The target is purine nucleoside phosphorylase from Tylenchina: MSTVFDYLGKSKSLKVGIIGGSGLHKLDFLVSTGTTIVETPYGEPSDSLTLGTIDGIEVVILARHGRDQRFGPTTMNYRANLWAMKSLGVNVILASNASGSLREEITPGSFVIPDSFIDWTQQRWKTFYDGEPGHPKGVCHAPCFPAYSESLRKILHDCSEEIGVKSHDGTIICIEGPRFASRAESMMFRQFGADVINMTACPEVYLAKELGILYAVVAPITDYDCWRVNDTKFVSVEEVRQAMIMNAKNVEKLLRKAVQKIKENKDNLLTEAEEAEEVADSAVVRCT

The starting design is an 89-residue minibinder: GIFSIFGDEIKKVYEAFGSVDALLDFFEKFKDDDGDYEEEFKELMEEFKETGDIEVLDKILSTLFSAFNLDYEEILKFLQFLLELGKNN

The two are predicted to dock like this:
């Protein structure tokens, strides 16, 4: 079998996946219909996948690090996570990736909806096409421009406006981790043109490209990383508590509204997903 | 039991607070009153009060991380905040 689509098939109907934090399966508006353990040619995902509905709309949910936080950013099995989603018929993914700001105007409590990425990682499996037995045999030259689904990014921006959270465009830089960047590194990334910094954005975004999955991210902004000189403000326990409550509620509101808007646009999004699959399939060069 | 990948950080927080009661008081004040906490959270709090077992502390923190839907980086930043809070009493 030469491509991922020889194993997984292509889209028949629109199906939404959500990848994010460990509490997604406990959302008040999620009606869970069960969980499933998915085994993939690349091993096991971070967790069982939660099946359910949000306002009657079918969703598949995965806690990126596992609900018990078993996997760090380097050791996480991104390939198994994305393959499992696709195997369940997911062709649209909304991802949440908490991030630090590299720009003064991108303040904590706002969202960034990235329009591009810089992959600064080195120790992760970055393709499904690895030449191993039982895996796709070709080589995929997936294009990464546009880097994200522009239709999904518009939906996320519109939803952010509706819930009263400021959103920005920007470039996300993904570092290897698990340590935070040094000040010198943080300042260097600003000069690269990065606007936010995270440890989990890659390879997730371009693995989705190889699968022909429409993919977009909300990046809730938590802090300014460490590039700001003389940042010595004391933060009280109550201020930290209130910020965490607000961030969690805002992401939940955003995701609920975004799923509703995806349903309202299902025919166009299904067409775009089918086109993304054809782009991914045509990007494969077969080995003889 | 099995620790989360944050076992070393949680151990440092435990040592910095120096008191089971101080950690319990923090958890009661910090949790989101509107959050979705399982009955297991209450049982873990009682077990930690009785045992002081660091594995129970790990589970309590994991419940809070889930209740706030924290991402990996948010957890690291929160544990660093707790470490500084415990050092300063």
């Amino acid at each position: 079998m030469s491509t991922v689509f020889d194993y997984l098939g292509k889209s028949k109907s629109l199906k939404v996946g959500i990848i994010g934090g460990s509490g997604l399966h406990k959302l008040d508006f999620l009606v869970s219909t069960g969980t499933t353990i998915v085994e993939t040619p690349y091993g096991e995902p971070s967790d069982s996948l939660t099946l359910g509905t949000i306002d009657g709309i079918e969703v598949v949910i995965l806690a990126r690090h596992g609900r018990d936080q078993r996997f760090g950013p380097t050791t996480m099995n991104y390939r198994a996570n994305l393959w499992a989603m696709k195997s369940l018929g997911v062709n649209v993914i909304l991802a949440s990736n908490a991030s630090g700001s590299l720009r003064e105007e991108i303040t904590p409590g706002s969202f960034v909806i990235p329009d591009s990425f810089i992959d600064w990682t080195q120790q992760r499996w970055k393709t499904f096409y690895d030449g191993e037995p039982g895996h796709p045999k070709g080589v995929c030259h997936a294009p990464c421009f546009p880097a994200y689904s522009e239709s999904l990014r518009k939906i996320l921006h519109d939803c952010s406006e509706e819930i009263g959270v400021k959103s920005h465009d920007g470039t996300i830089i993904c570092i290897e981790g698990p340590r935070f960047a040094s000040r010198a590194e943080s300042m260097m990334f600003r000069q690269f043109g990065a606007d936010v910094i995270n440890m989990t954005a890659c390879p997730e975004v371009y693995l989705a490209k190889e699968l022909g999955i429409l993919y977009a991210v909300v990046a809730p902004i938590t802090d300014y990383d460490c590039w700001r000189v003389n940042d010595t403000k004391f933060v009280s326990v109550e201020e930290v508590r209130q910020a965490m409550i607000m961030n969690a509620k805002n992401v939940e509101k955003l995701l609920r509204k975004a799923v509703q808007k995806i349903k309202e646009n299902k025919d166009n999004l299904l067409t775009e997903a089918e086109e993304a699959e054809e782009v991914a399939d045509s990007a494969v060069v077969r080995c003889t | 039991g099995i620790f989360s990948i944050f076992g070393d950080e949680i151990k440092k927080v435990y040592e910095a607070f120096g008191s089971v009661d101080a950690l319990l008081d923090f958890f009661e004040k910090f949790k989101d009153d509107d959050g979705d906490y399982e009955e297991e959270f209450k049982e873990l709090m009682e077990e930690f009060k009785e045992t002081g077992d660091i594995e129970v502390l790990d589970k309590i923190l994991s419940t809070l991380f889930s209740a706030f839907n924290l991402d990996y980086e948010e957890i690291l930043k929160f544990l660093q905040f707790l470490l500084e809070l415990g050092k300063n009493n």

The site includes the target's G21 to K26 and R64 to P73 loops, a patch around A98, F180, M199 and D223, and a helix presenting V237, M244 and I245. All structures and outcomes here are computed predictions, and real binding may differ.

## Round 1: K77->Q

Binder K77, on helix 5, lies against target F180, hydrogen-bonds to T222 and forms a salt bridge with D223. Would the K77->Q variant bind less well than the start?

Result: Yes, predicted binding is weaker, so the start remains the current lead. Q77 still touches target F180 and hydrogen-bonds to T222 and D223, which points to the missing charge as the likely cost.

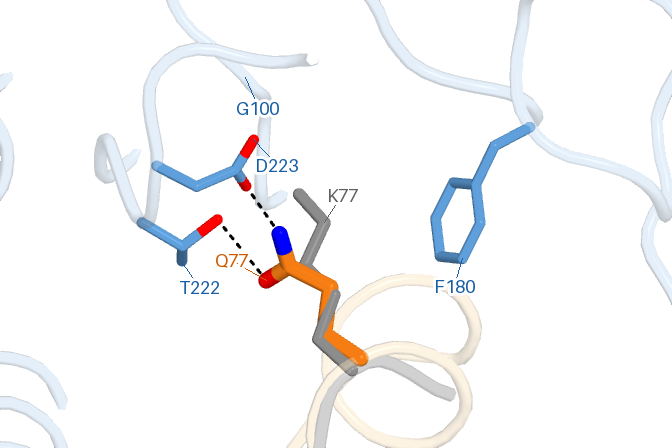
K77->Q beside target F180, T222 and D223, with the old side chain gray, the new one orange and target residues blue. Here and below, any dashes link polar atoms that lie close in one sampled model; some don't hold up in repeat predictions, and the text doesn't count them.

## Round 2: F30->Q

Binder F30, on helix 2, rests on target V237, V240, R241 and M244. Does F30->Q improve recognition?

Result: No, predicted recognition is about the same, and F30 stays. Glutamine only grazes target V237 and R241, so the ring's packing appears dispensable.

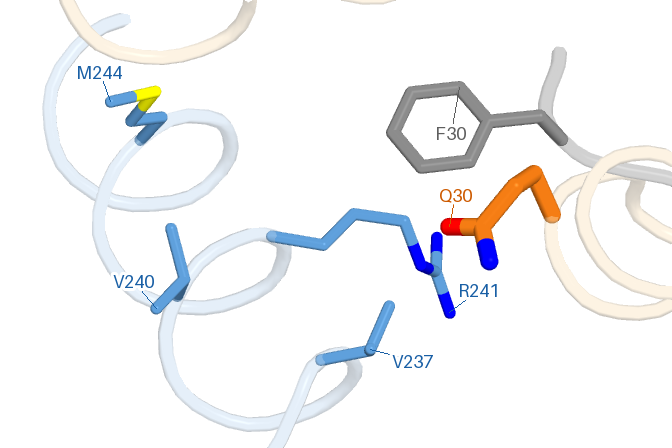
F30->Q beside target V237, V240, R241 and M244.

## Round 3: S4->T, K29->M, E74->D

The binder's loop residue S4 skims target D68 and Q69, the K29 backbone (helix 2) hydrogen-bonds to target R241, and E74 (helix 5) contacts target A98 and T222. True or false: this variant and the current lead bind about equally?

Result: False; it is predicted to bind worse and is dropped. M29 adds packing against target V237 and R241, but T4 has no lasting contact and the shorter D74 hardly reaches its partners. That shortening may matter, though no swap is isolated.

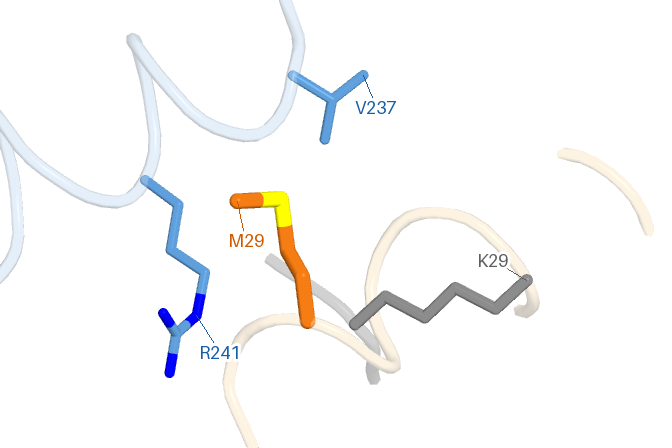
K29->M near target V237 and R241, with the old binder overlaid on the new pose.

## Round 4: F68->E

Binder F68, on helix 4, sits against target M244 and I245. How would F68->E change the interaction?

Result: It is expected to weaken it, so F68 stays. E68 leaves those residues and merely brushes target S22 and G23. A charged side chain is probably a poor substitute on this nonpolar patch.

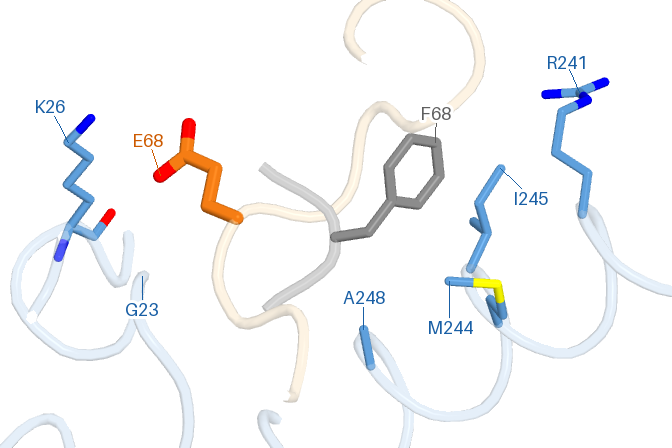
F68->E with target G23, M244, I245 and A248.

## Round 5: F26->L, F30->Y, I75->F

On binder helix 2, F26 grazes target V237 and F30 covers the same target helix. Binder I75 (helix 5) touches target Q69. Would this variant bind less well than the current lead?

Result: Yes, modelled binding falls, and the swaps are discarded. L26 settles against target V237, but Y30 loses target V240 and M244, and F75 makes no steady contact. The blame cannot be pinned on one swap.

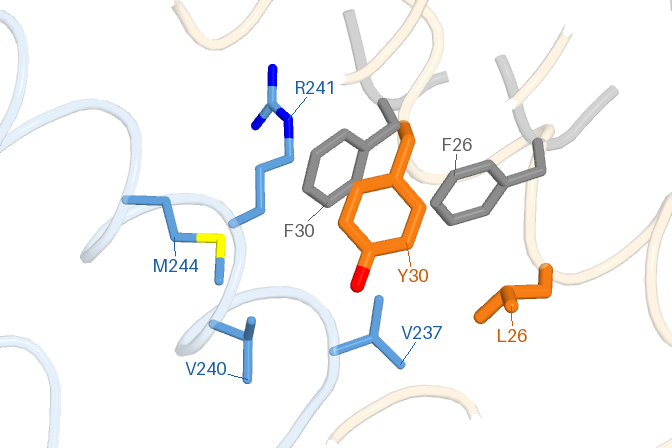
F30->Y and F26->L near target V237, V240, R241 and M244.

## Round 6: I2->M

Binder I2, in the opening loop, leans on target R70. Does I2->M improve recognition?

Result: No, computed recognition is essentially unaffected, and I2 stays. M2 finds no regular partner, suggesting that the old contact contributes little.

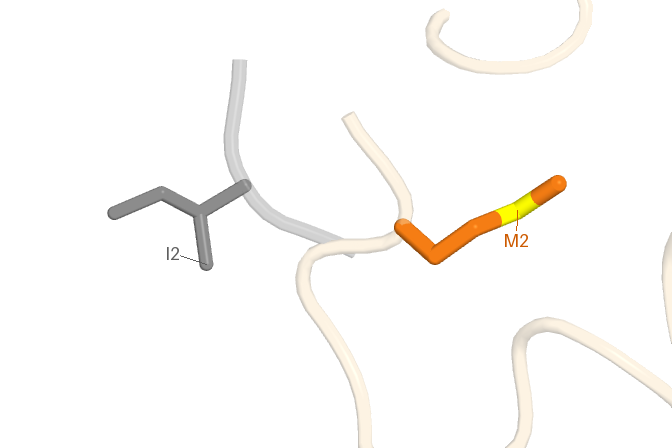
I2->M, with the old binder overlaid on the new pose and no target residue close enough to draw.

## Round 7: S66->E

Binder S66, on helix 4, lightly touches target S22, G23, H25 and K26. True or false: the S66->E variant and the current lead bind about equally?

Result: True, as predicted binding hardly moves; S66 stays. E66 gains a hydrogen bond to target H25 and a salt bridge with K26. Contacts lost elsewhere, or the cost of shedding water, may offset these.

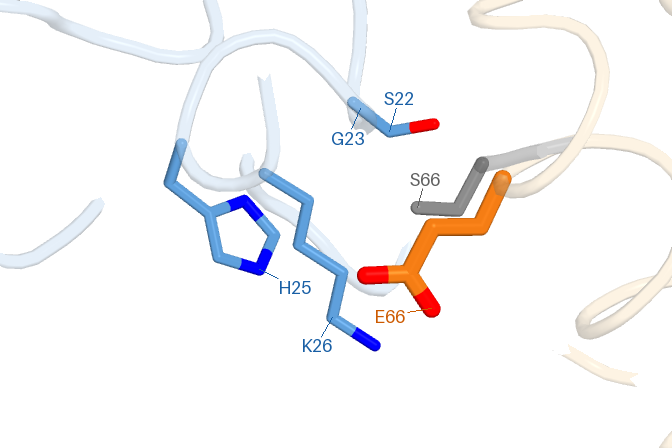
S66->E beside target S22, G23, H25 and K26.

## Round 8: S62->N, N69->S, E73->W

Binder S62 (helix 4) has no steady partner, loop residue N69 contacts target G21, G23 and L24, and E73 (helix 5) meets target N198 and M199. How would these swaps change the interaction?

Result: They are predicted to strengthen it, and this variant becomes the current lead. W73 spreads across target A98, S99, G100, F180 and I197 to M199, and hydrogen-bonds to D223. N62 bonds to the target's R67 backbone, while S69 keeps only faint contacts. The large ring filling space is a plausible cause, but the credit belongs to the set.

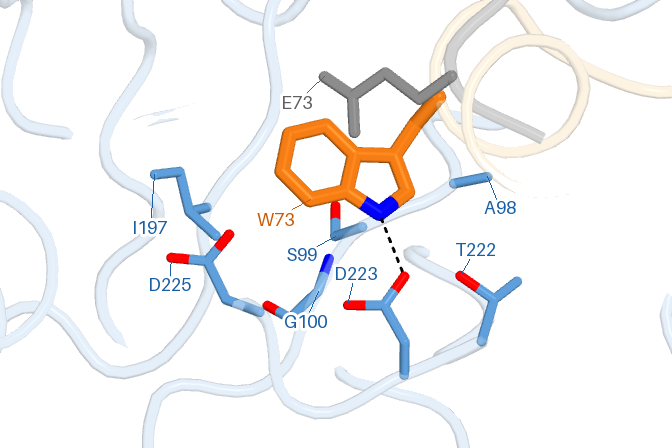
E73->W among target A98, S99, G100, I197, T222 and D223.

## Round 9: N62->T, S66->Y, F68->L

On binder helix 4, N62 bonds to the target's R67 backbone, S66 skims the target's S22 loop, and F68 contacts target M244 and I245. Would this variant bind less well than the current lead?

Result: Yes, it is predicted to, and it is set aside. T62 loses the hydrogen bond, Y66 presses against target S22 and R67, and L68 keeps the old partners. The lost bond or either change in bulk could be responsible.

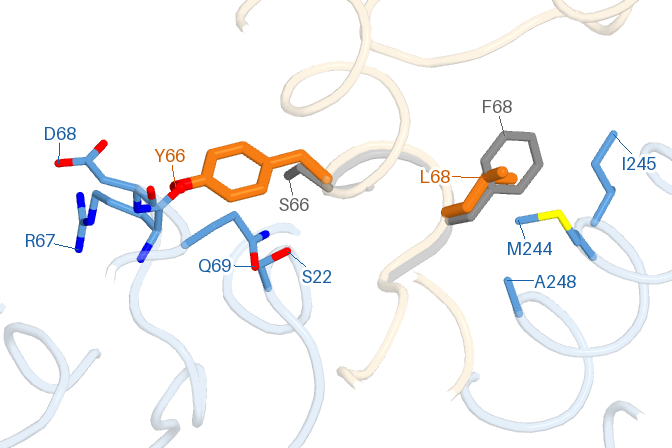
S66->Y and F68->L with target S22, R67, M244 and I245.

## Round 10: K29->H, L76->M, L82->A

Binder K29 now just grazes target R241. On binder helix 5, L76 contacts target F180 and M199, while L82 has no steady target partner. Do these swaps improve recognition?

Result: No, modelled recognition is much the same, so the current lead stands. H29 gains contact with target V237 and a backbone bond to R241, while M76 loses target M199. These changes may cancel or simply matter little.

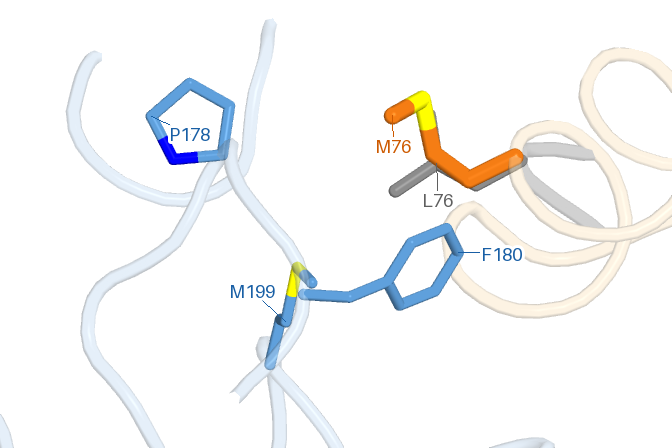
L76->M near target P178, F180 and M199.

## Round 11: D34->M

Binder D34 sits in a loop, without lasting target contact. True or false: the D34->M variant and the current lead bind about equally?

Result: False; it is predicted to bind better and becomes the current lead. M34 has no lasting contact either. Nearby, binder K29, D33 and Y37 gain packing against target V237, I245 and K26 respectively, while F30 loses some. The loop may settle differently, but direct contacts do not explain the gain.

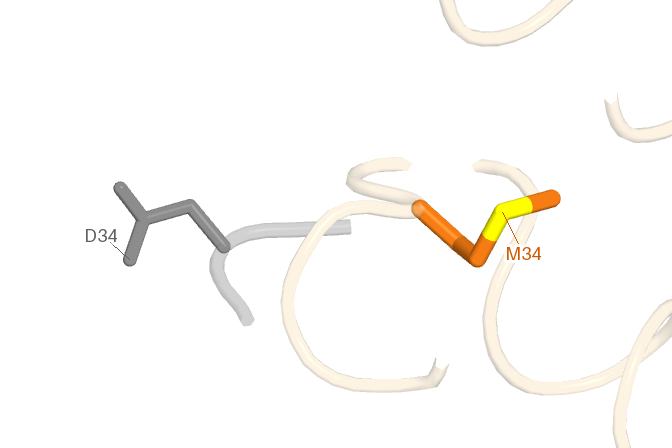
D34->M, with the old binder overlaid on the new pose and no target residue close enough to draw.

## Round 12: F30->Y, D36->N, S69->T

Binder F30 now contacts target R241 and M244. In the binder's loops, D36 brushes target K26, and S69 touches target L24 and bonds to the S22 backbone. How would these swaps change the interaction?

Result: The prediction suggests they wouldn't, and none is kept. Y30 holds the same partners, N36 hydrogen-bonds to target K26 and D28, and T69 rests on target G23 and L24 without the S22 bond. Gains and losses may balance.

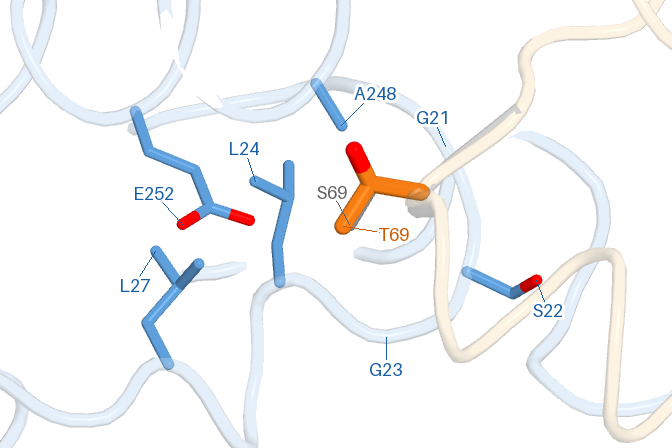
S69->T beside target G21, S22, G23 and L24.

## Round 13: L85->Y

Binder L85, on helix 5, lies against target V237. Would the L85->Y variant bind less well than the current lead?

Result: No, it is expected to bind about as well; L85 stays. Tyrosine meets the same valine, so its ring and hydroxyl seem to add little.

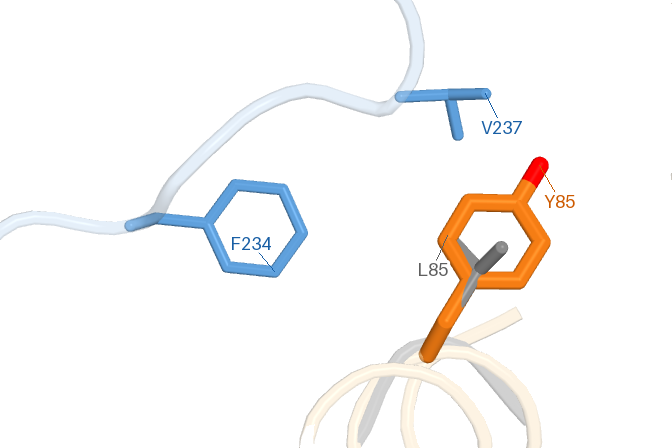
L85->Y near target F234 and V237.

## Round 14: G1->S, I5->V, K29->H

In the binder's opening loop, G1 has no steady partner, while I5 contacts target Q69, R70 and F71, bonding backbone to backbone with Q69. Binder K29 touches target V237. Do these swaps improve recognition?

Result: No, predicted recognition is about level, and the current lead stands. S1 stays unengaged, V5 keeps the backbone bond and touches target R70 to G72, and H29 still meets target V237. Little changes, probably because the main contacts survive.

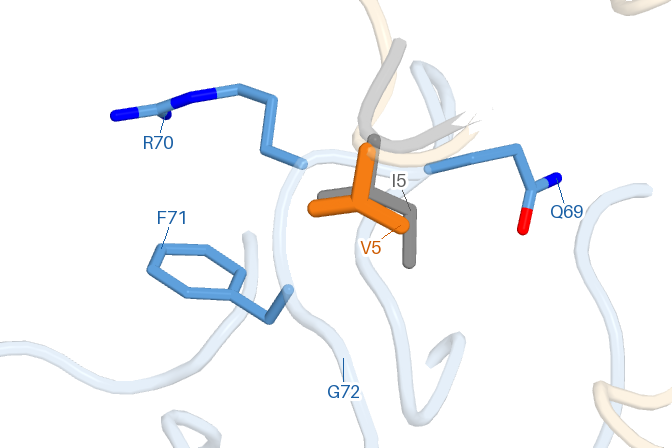
I5->V beside target Q69, R70, F71 and G72.

## What this target wants

The best design carries D34->M, S62->N, N69->S and E73->W: GIFSIFGDEIKKVYEAFGSVDALLDFFEKFKDDMGDYEEEFKELMEEFKETGDIEVLDKILNTLFSAFSLDYWEILKFLQFLLELGKNN

It is predicted to bind far better than the start, with a confidently modelled interface.

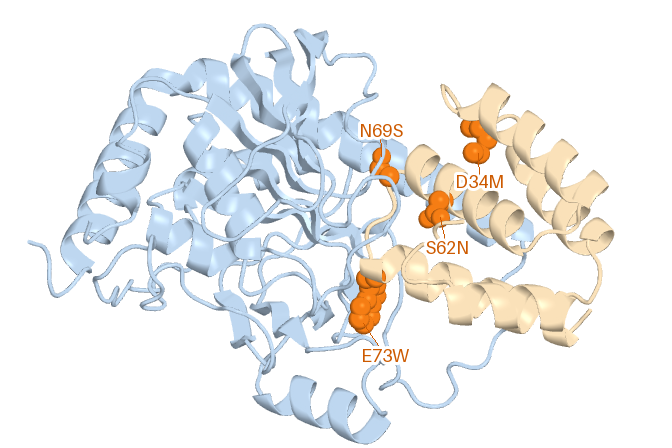
The final complex, with the target pale blue, the binder pale orange and side chains changed from the start as orange spheres.

The predictions favor an interface built around binder helix 5. They prefer a positive charge at 77, facing target D223, and the best design places tryptophan at 73, among target A98 to G100, F180 and M199, although it arrives together with N62 and S69. Binder 68 suits a large nonpolar side chain against target M244 and I245, and methionine beats aspartate at 34, apparently indirectly. Binder D71 pairs with target R64, and the aromatic Y72, F78 and F81 add packing, but these go untested.

Binder positions 2, 30, 66 and 85 each tolerate a single swap without predicted gain, even when new polar bonds form. The clearest things to avoid, in these models, are trading away the K77 salt bridge and putting an acidic residue in place of F68.